A binder at this site on a bacterial CoA-binding domain-containing protein had to solve a mixed chemical problem. Helices and adjoining loops placed glutamates and arginines beside leucine, methionine and aromatic side chains, so covering the nonpolar surface also meant accommodating charged groups that are costly to take out of water.

The target sequence, possibly a single domain of the protein, was: MAESQDYEPMLEMQVVAVVGCSPDPAKPSCRVASYLMEAGYRVIPVNPKFEEILGERCYPDLRAIPEPVEVVDIFRKADQVLGVVQEAIAIKAKGVWIQDGIQAPEAARLAREHGLKVVVDDCIMRQHLSRFGR

The starting binder, a nanobody (VHH), was: QVQLQESGGGLVQPGGSLRLSCAASGFTFSDYTMNWVRQAPEKGLEWVSAILSINDFLYYKDSVKGRFTVSRDNAKNTLYLQMNSLKPEDAAQYYCAKSNKEKPRGPLYRGQGTQVTVSS

A model of the two together, with the target as the first chain:
Amino acid sequence: MAESQDYEPMLEMQVVAVVGCSPDPAKPSCRVASYLMEAGYRVIPVNPKFEEILGERCYPDLRAIPEPVEVVDIFRKADQVLGVVQEAIAIKAKGVWIQDGIQAPEAARLAREHGLKVVVDDCIMRQHLSRFGR
Amino acid sequence: QVQLQESGGGLVQPGGSLRLSCAASGFTFSDYTMNWVRQAPEKGLEWVSAILSINDFLYYKDSVKGRFTVSRDNAKNTLYLQMNSLKPEDAAQYYCAKSNKEKPRGPLYRGQGTQVTVSS
Repeated sequence: MAESQDYEPMLEMQVVAVVGCSPDPAKPSCRVASYLMEAGYRVIPVNPKFEEILGERCYPDLRAIPEPVEVVDIFRKADQVLGVVQEAIAIKAKGVWIQDGIQAPEAARLAREHGLKVVVDDCIMRQHLSRFGR
Repeated sequence: QVQLQESGGGLVQPGGSLRLSCAASGFTFSDYTMNWVRQAPEKGLEWVSAILSINDFLYYKDSVKGRFTVSRDNAKNTLYLQMNSLKPEDAAQYYCAKSNKEKPRGPLYRGQGTQVTVSS
């Protein structure tokens, strides 16, 4: 479904949960999380395999995070994205950002139906750089 | 206070090369993402390249990938941009820019810039 992307509203938020965050420098989720931290966002890594990533406490899922989350930045296989969006809705996140190369039209539709801001198949780091890397 | 001083600009022919340098002081250089930003006449500022505090994370605007190489030397507090295969559209004032962790959506801290001119 071709819908408008909510780039600016989400880049104006501050607290970003990175779902599927990896400590491996070769992984896109590590590179994007690192970028956001160095850009001054509050980044919360989410991955059940780790207790700490990039010097930050890492949580097993969104429901475990003890503070409000604004952006849920998703690095998961397409068939897992819907479950993450359902969690984002449950914790009353303000938006979901489904990362580059991930096609999840049902998940995106569900998020929009619940009033969340949505970006699909794009990179939050690249969009931040193009607008604010100056 | 943050100080950034760019150098290495000049006049080159299309296909030529230049190496820009940026001397940094007034902050812990190794803790920050550093950027190159450029501005052509009558155009807005345009992000070109970034290097995170971890040197394995290099980022480039698509139009310069494969031609430009960003690097840093944390011991010398210096940022570099190696520009090869220069094109007329690369002509611009080039700025070194430090990330602003307090204002993620605000302007970066930029130096005075160095001019790159590409003409035959």

All structures and binding outcomes here were computed, and none was measured. Residues are numbered sequentially along each chain, not by an antibody scheme.

In the starting model, binder T33 in CDR1, S53 in CDR2 and S99 in CDR3 hydrogen-bonded to target E38. CDR2 residues L52, F57 and Y59 lay along the target helix bearing R31, S34 and Y35. In CDR3, P104 and R105 reached the region around target L11, Y41 and H128, while L108 and framework residues met the target's C-terminal end. Each trial was compared with the parent sequence, meaning the best design up to that point.

Trial 1 made L108A in CDR3, and predicted affinity was about unchanged. Leucine had rested against target G133 and R134, with a backbone hydrogen bond to the latter, whereas alanine only grazed target F132 and R134. This suggested that leucine's hold on the tail contributed little overall. The mutation was not kept.

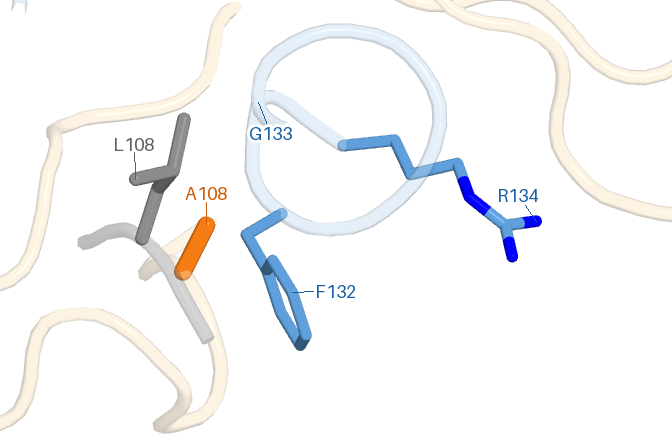
L108A is shown with target F132, G133 and R134, with the old side chain in gray, the new one in orange and target residues in blue. Dashes in these pictures mark polar contacts in a single prediction; only those that persist from model to model count as bonds in the text.

Trial 2, L52V+N100Y, scored far below the parent sequence. Binder L52 had nestled against target S34, Y35 and E38, while N100 in CDR3 had only brushed target A39. The variant could not be placed reliably on the target, so its contacts were unknown and neither mutation could be singled out.

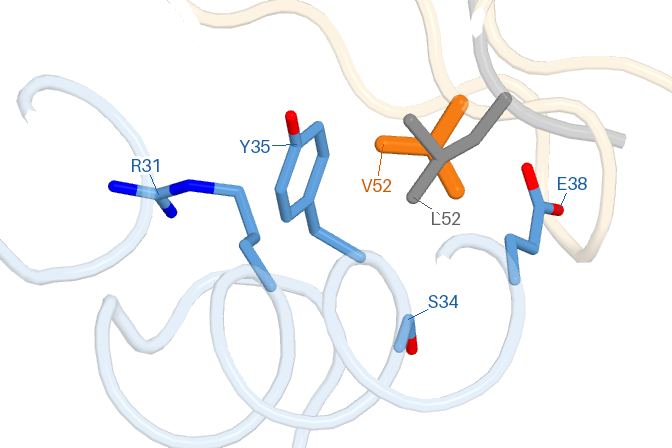
L52V is shown with target R31, S34, Y35 and E38.

With T33R in trial 3, predicted affinity was lower. Threonine had hydrogen-bonded to target E38 through both backbone and side chain. Arginine did not pair with that glutamate, and instead lay against target Y35 and hydrogen-bonded to it. In this background, the new contacts apparently did not repay the loss.

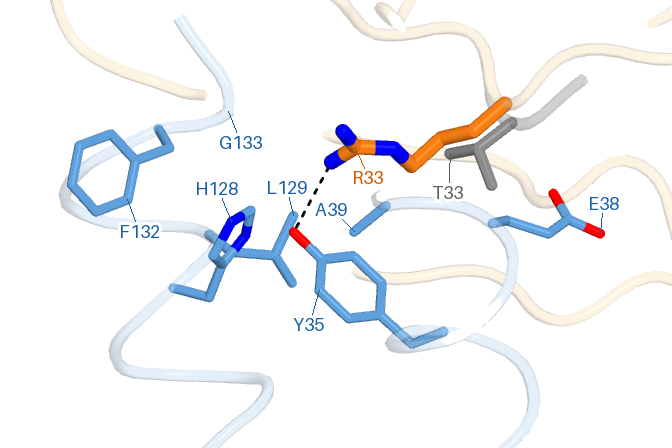
T33R is shown among target residues including Y35, E38 and A39.

In trial 4, L52A was computed to be strongly unfavorable. No dependable binding pose emerged. Alanine lacks most of the carbon with which leucine had covered target S34, Y35 and E38, so lost packing against the helix was the likely cause.

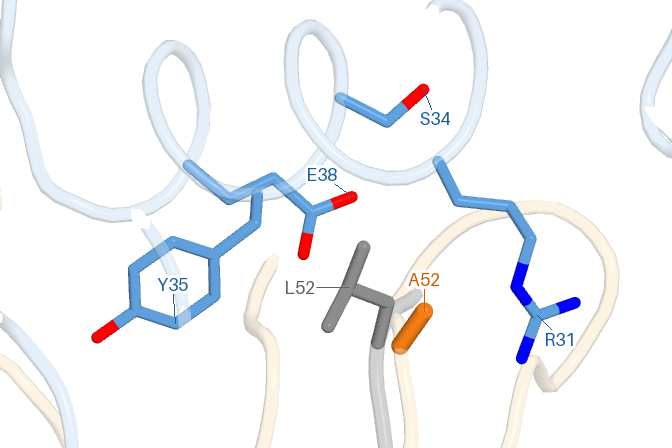
L52A, laid onto the parent's pose, is shown with target R31, S34, Y35 and E38.

Trial 5 introduced L52H, which came out far behind in the prediction. The binder's placement was again uncertain. Histidine offers bulk but is flat and polar, which suggested that the patch around target Y35 called for leucine's shape and hydrophobicity as well as its size.

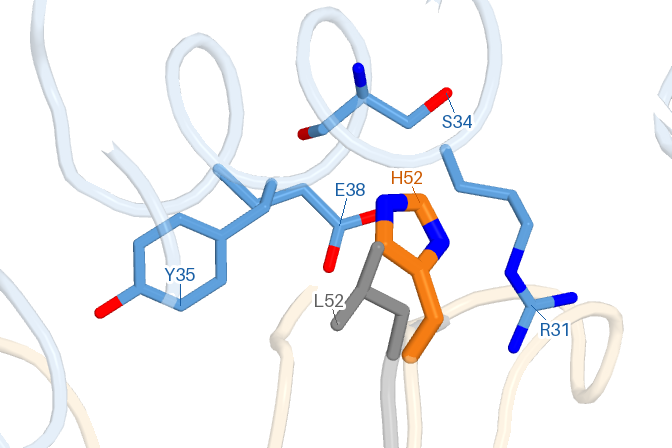
L52H, overlaid on the parent's pose, is shown with target R31, S34, Y35 and E38.

Trial 6 combined S99G+R105M+L108A in CDR3, and predicted affinity was higher. Glycine gave up serine's hydrogen bond to the target E38 backbone. Methionine lost arginine's hydrogen bonds to target L11, M13 and Q14 and its contact with F132, but stayed against L11 and E12 and added H128 and R131. Target F132 now met binder N35, W47, A97 and A108, while framework contacts with target R134 disappeared. Better burial of the phenyl ring may have outweighed the lost polar bonds, though no single mutation could be credited. This variant became the parent sequence.

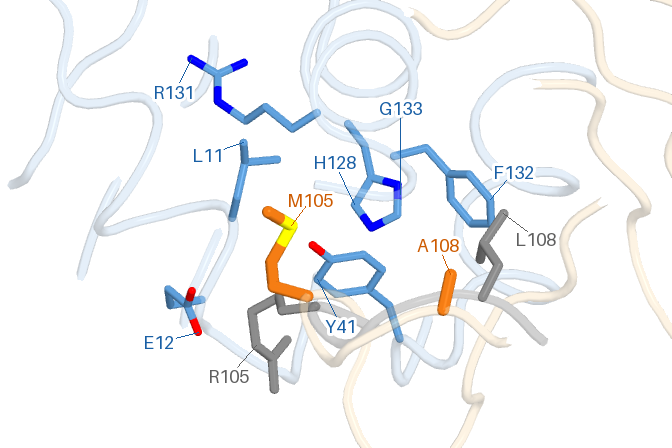
R105M and L108A are shown with target residues including L11, E12, H128, R131 and F132.

S53H+M105W, in trial 7, scored far below the new parent sequence. Histidine preserved the hydrogen bonds to target E38 and added packing there. Tryptophan retained methionine's partners and gained a hydrogen bond to target E12. The contacts therefore did not explain the drop.

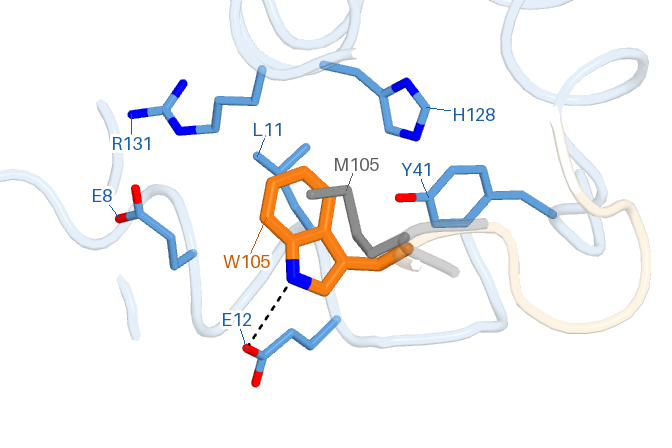
M105W is shown with target E8, L11, E12, Y41, H128 and R131.

For trial 8, N100V+P104M, predicted affinity was much lower. Binder position 100 remained at the fringe of the interface. Proline had fitted against target Q14, G40 and Y41, with a backbone hydrogen bond to H128, but methionine kept only a glancing contact with H128. Binder M105 also slipped off target E12. Losing proline's ring may have loosened CDR3, although the valine could have contributed.

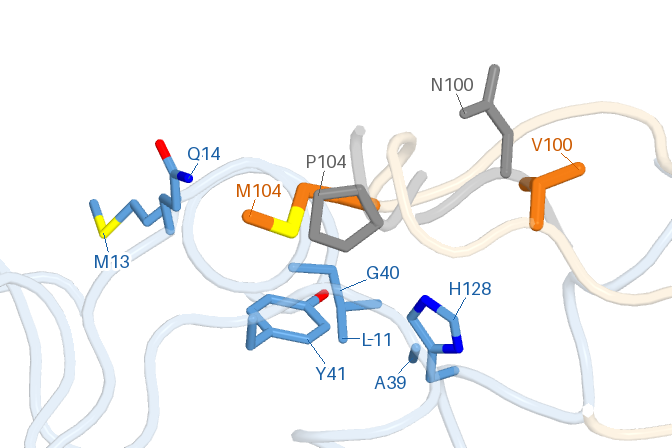
P104M and N100V are shown with target residues including Q14, A39, G40, Y41 and H128.

Trial 9 paired L52R+G99Y and was computed to be highly unfavorable. The model gave no trustworthy pose. A long, charged side chain had replaced the leucine on the target helix, and a large ring had replaced a glycine close to target F132. Either could have disrupted the fit.

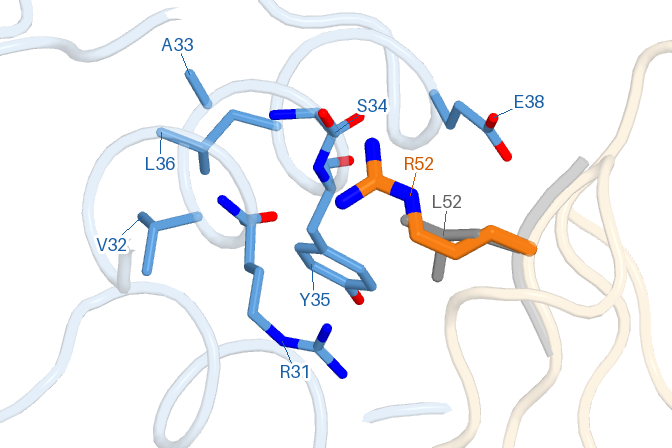
L52R, laid onto the parent's pose, is shown with target residues including R31, S34, Y35 and E38.

In trial 10, T33S+Y59K+N100D came out far behind in the prediction. Binder Y59 had spanned target R31, M125 and L129, and lysine would remove that aromatic surface while bringing positive charge near an arginine. This explanation remained tentative, since the variant had no reliable pose and the other mutations altered residues beside target E38 and A39.

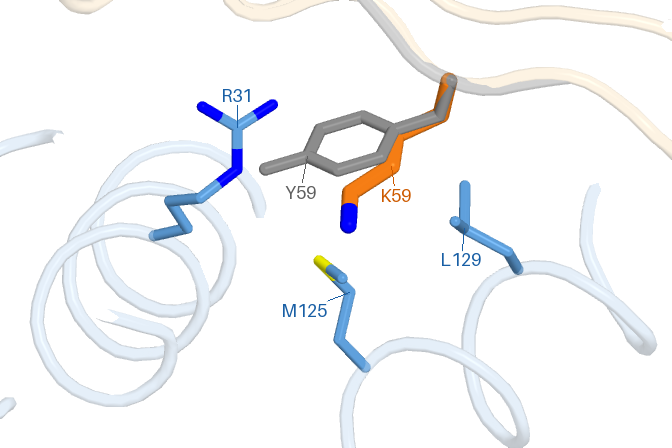
Y59K, overlaid on the parent's pose, is shown with target R31, M125 and L129.

Trial 11 made N55G in CDR2 and scored above the parent sequence. Asparagine had scarcely reached target P25, and glycine had no persistent partner. Elsewhere, the binder L58 backbone gained a hydrogen bond to target R31, and binder P104 gained contact with target A39. Glycine's conformational freedom may have let the loop settle more comfortably. N55G was carried forward.

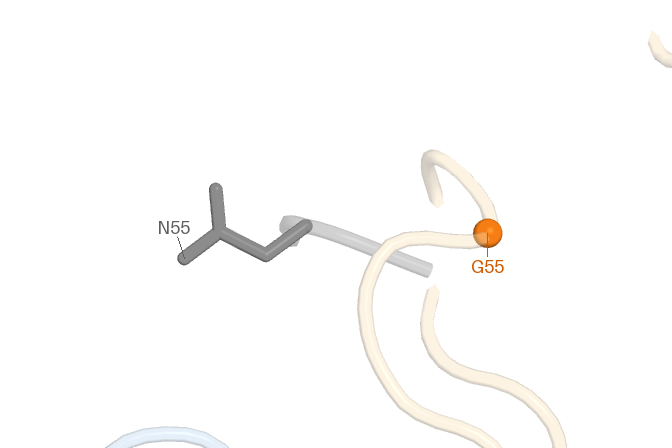
N55G is shown with the old binder laid onto the new pose and no target residue near enough to draw.

L58E, the CDR2 mutation of trial 12, scored about level with the parent sequence. The hydrogen bond to target R31 came from the backbone and survived, which probably explained the tolerance. Glutamate formed no salt bridge with that arginine, and leucine was retained.

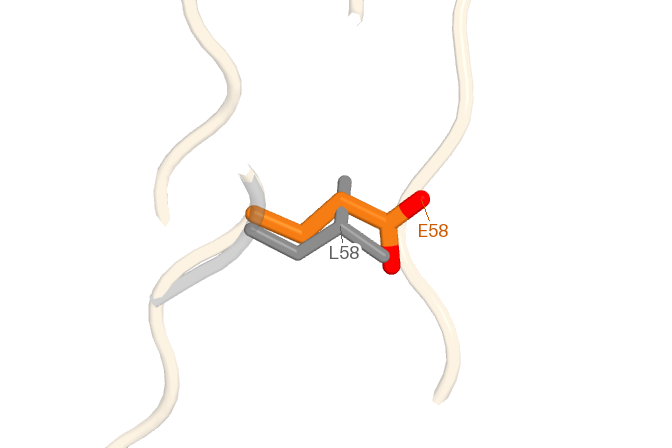
L58E is shown with no target residue close enough to draw.

Trial 13 brought together T33R+G99S+M105R, and predicted affinity was far lower. Binder R33 met target Y35, A39 and the E38 backbone, S99 found no lasting partner, and R105 formed a salt bridge with target E12. However, R105 also left target H128 and R131 for F132, while binder N35 and V37 shifted from target F132 to G133 and R134. Displacement of the phenyl ring was a plausible cost that the salt bridge did not offset.

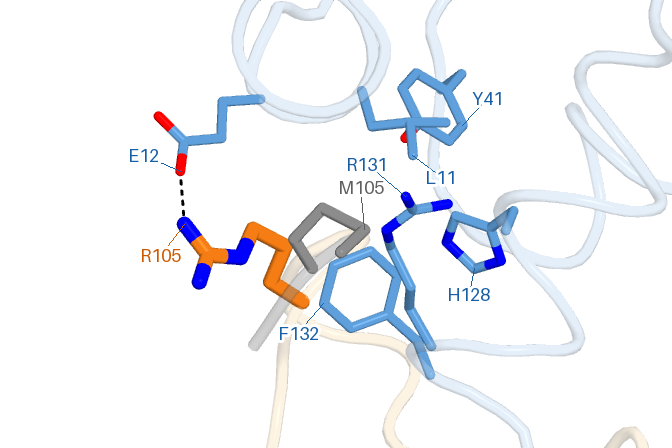
M105R is shown with target L11, E12, Y41, H128, R131 and F132.

In trial 14, T33R+N35V in CDR1 came out ahead in the prediction. Arginine exchanged threonine's hydrogen bonds to target E38 for one to that residue's backbone, and lay across target Y35 and A39. Valine touched target F132 as asparagine had, but offered the ring a nonpolar surface. T33R alone had been unfavorable in an earlier background, so the gain may have come from valine or from arginine's changed surroundings. Both mutations entered the parent sequence.

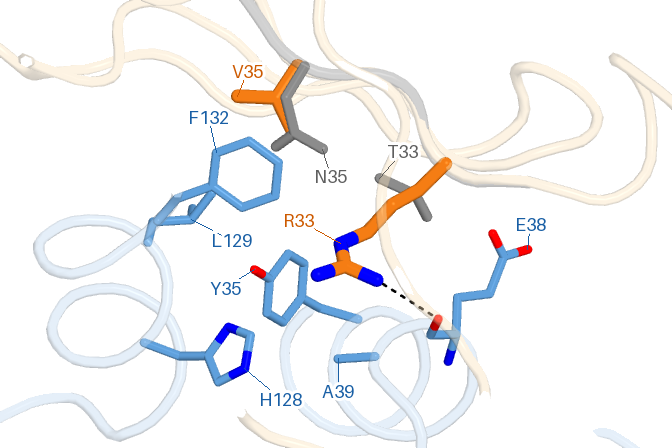
T33R and N35V are shown with target Y35, E38, A39, H128, L129 and F132.

Trial 15, V35Y+F57Y+G99N, was computed to be very unfavorable. The binder's new Y35 hydrogen-bonded to the target's Y35 and contacted target L129 and F132, and binder N99 also pressed on F132. Binder Y57 kept target P25, R31 and S34 but lost C30. Crowding around target F132 was possible, but the contacts alone did not account for so large a loss.

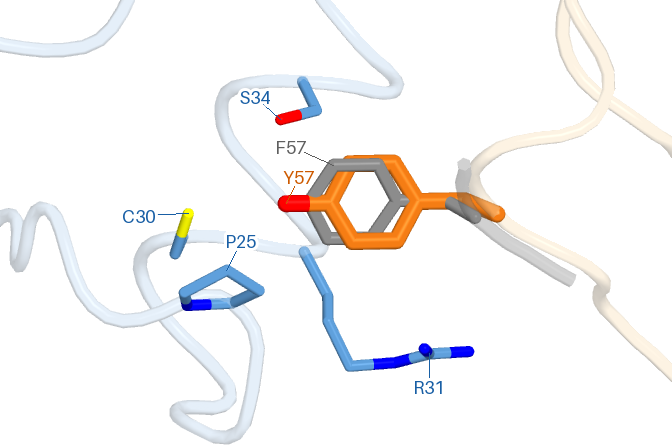
F57Y is shown with target P25, C30, R31 and S34.

With V35I+A50L, trial 16 scored far below the parent sequence. Isoleucine stayed on target F132, and the CDR2 leucine reached target Y35 and L129, where alanine had only skimmed L129. Meanwhile, binder R33 and Y59 both lost contact with target Y35. The added bulk may have displaced neighbors that already fitted well.

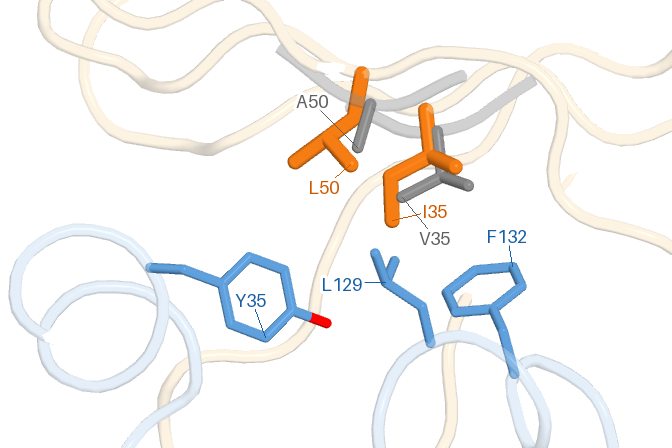
A50L and V35I are shown with target Y35, L129 and F132.

Trial 17 made V35N+K103G+M105L, and predicted affinity was lower. Binder position 35 moved from target F132 to G133, and binder A97 lost F132 too. In CDR3, glycine gave up only lysine's faint contacts with target A39 and G40, but leucine held none of methionine's partners steadily. Weaker packing at both positions 35 and 105 was a reasonable explanation, though their effects could not be separated.

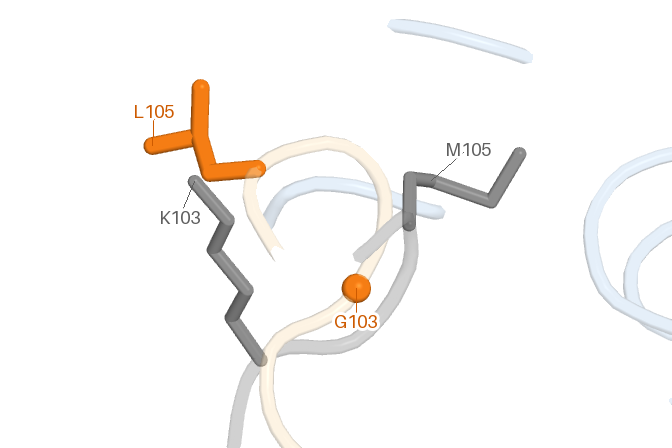
M105L and K103G are shown with the old binder laid onto the new pose and no target residue near enough to draw.

In trial 18, P104Y came out behind in the prediction. Tyrosine made no stable contact, forfeiting proline's fit against target Q14, G40 and Y41 and its backbone hydrogen bond to H128. Binder K103 picked up target M13 and Q14, while M105 lost target E12. As with methionine at position 104, the pattern suggested that a larger side chain could not replace proline's shaping of the loop.

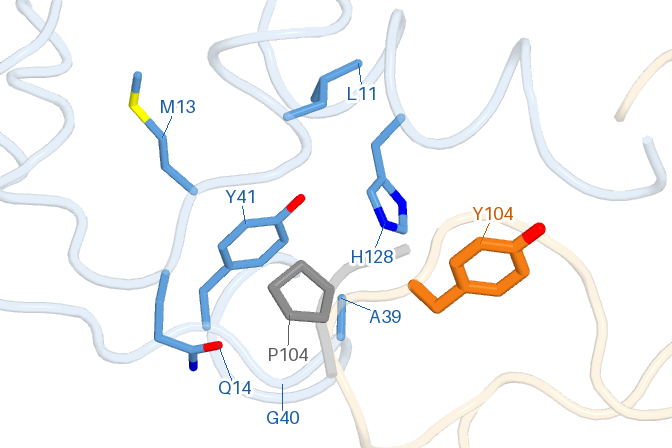
P104Y is shown with target residues including M13, Q14, G40, Y41 and H128.

The best design overall came from trial 14 and carried T33R+N35V+N55G+S99G+R105M+L108A. Its predicted affinity was far higher than that of the starting nanobody, and its interface was modelled with confidence.

Its sequence was: QVQLQESGGGLVQPGGSLRLSCAASGFTFSDYRMVWVRQAPEKGLEWVSAILSIGDFLYYKDSVKGRFTVSRDNAKNTLYLQMNSLKPEDAAQYYCAKGNKEKPMGPAYRGQGTQVTVSS

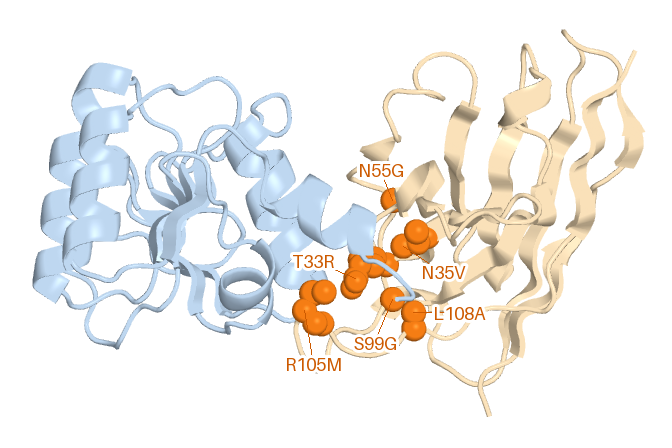
The whole final complex is shown with the target in pale blue, the binder in pale orange and side chains that differ from the start as orange spheres.

Taken together, the predictions favored closely fitted nonpolar side chains supported by hydrogen bonds. Along the target helix, the clearest preference was for leucine at binder position 52. It was accompanied by a small hydrogen-bonding S53 at target E38, aromatic F57 and Y59 around target R31, and a flexible G55. Binder R33 covered target Y35 and A39, but was favored only in combination with V35. Target F132 appeared best served by compact nonpolar residues, namely binder V35, V37, A97 and A108, with G99 leaving room. In CDR3, the favored choices were proline at 104, against target Q14, G40 and Y41, and unbranched methionine at 105, among target L11, E12, H128 and R131.

The predictions argued against shrinking binder L52, making it polar, or replacing P104. On the less direct evidence of combined mutations, they also disfavored extra bulk at binder positions 35, 50, 53 and 99, lysine at 59, and arginine, tryptophan or leucine at 105. An added hydrogen bond or salt bridge was no assurance of higher predicted affinity, particularly when the packing around target F132 was disturbed.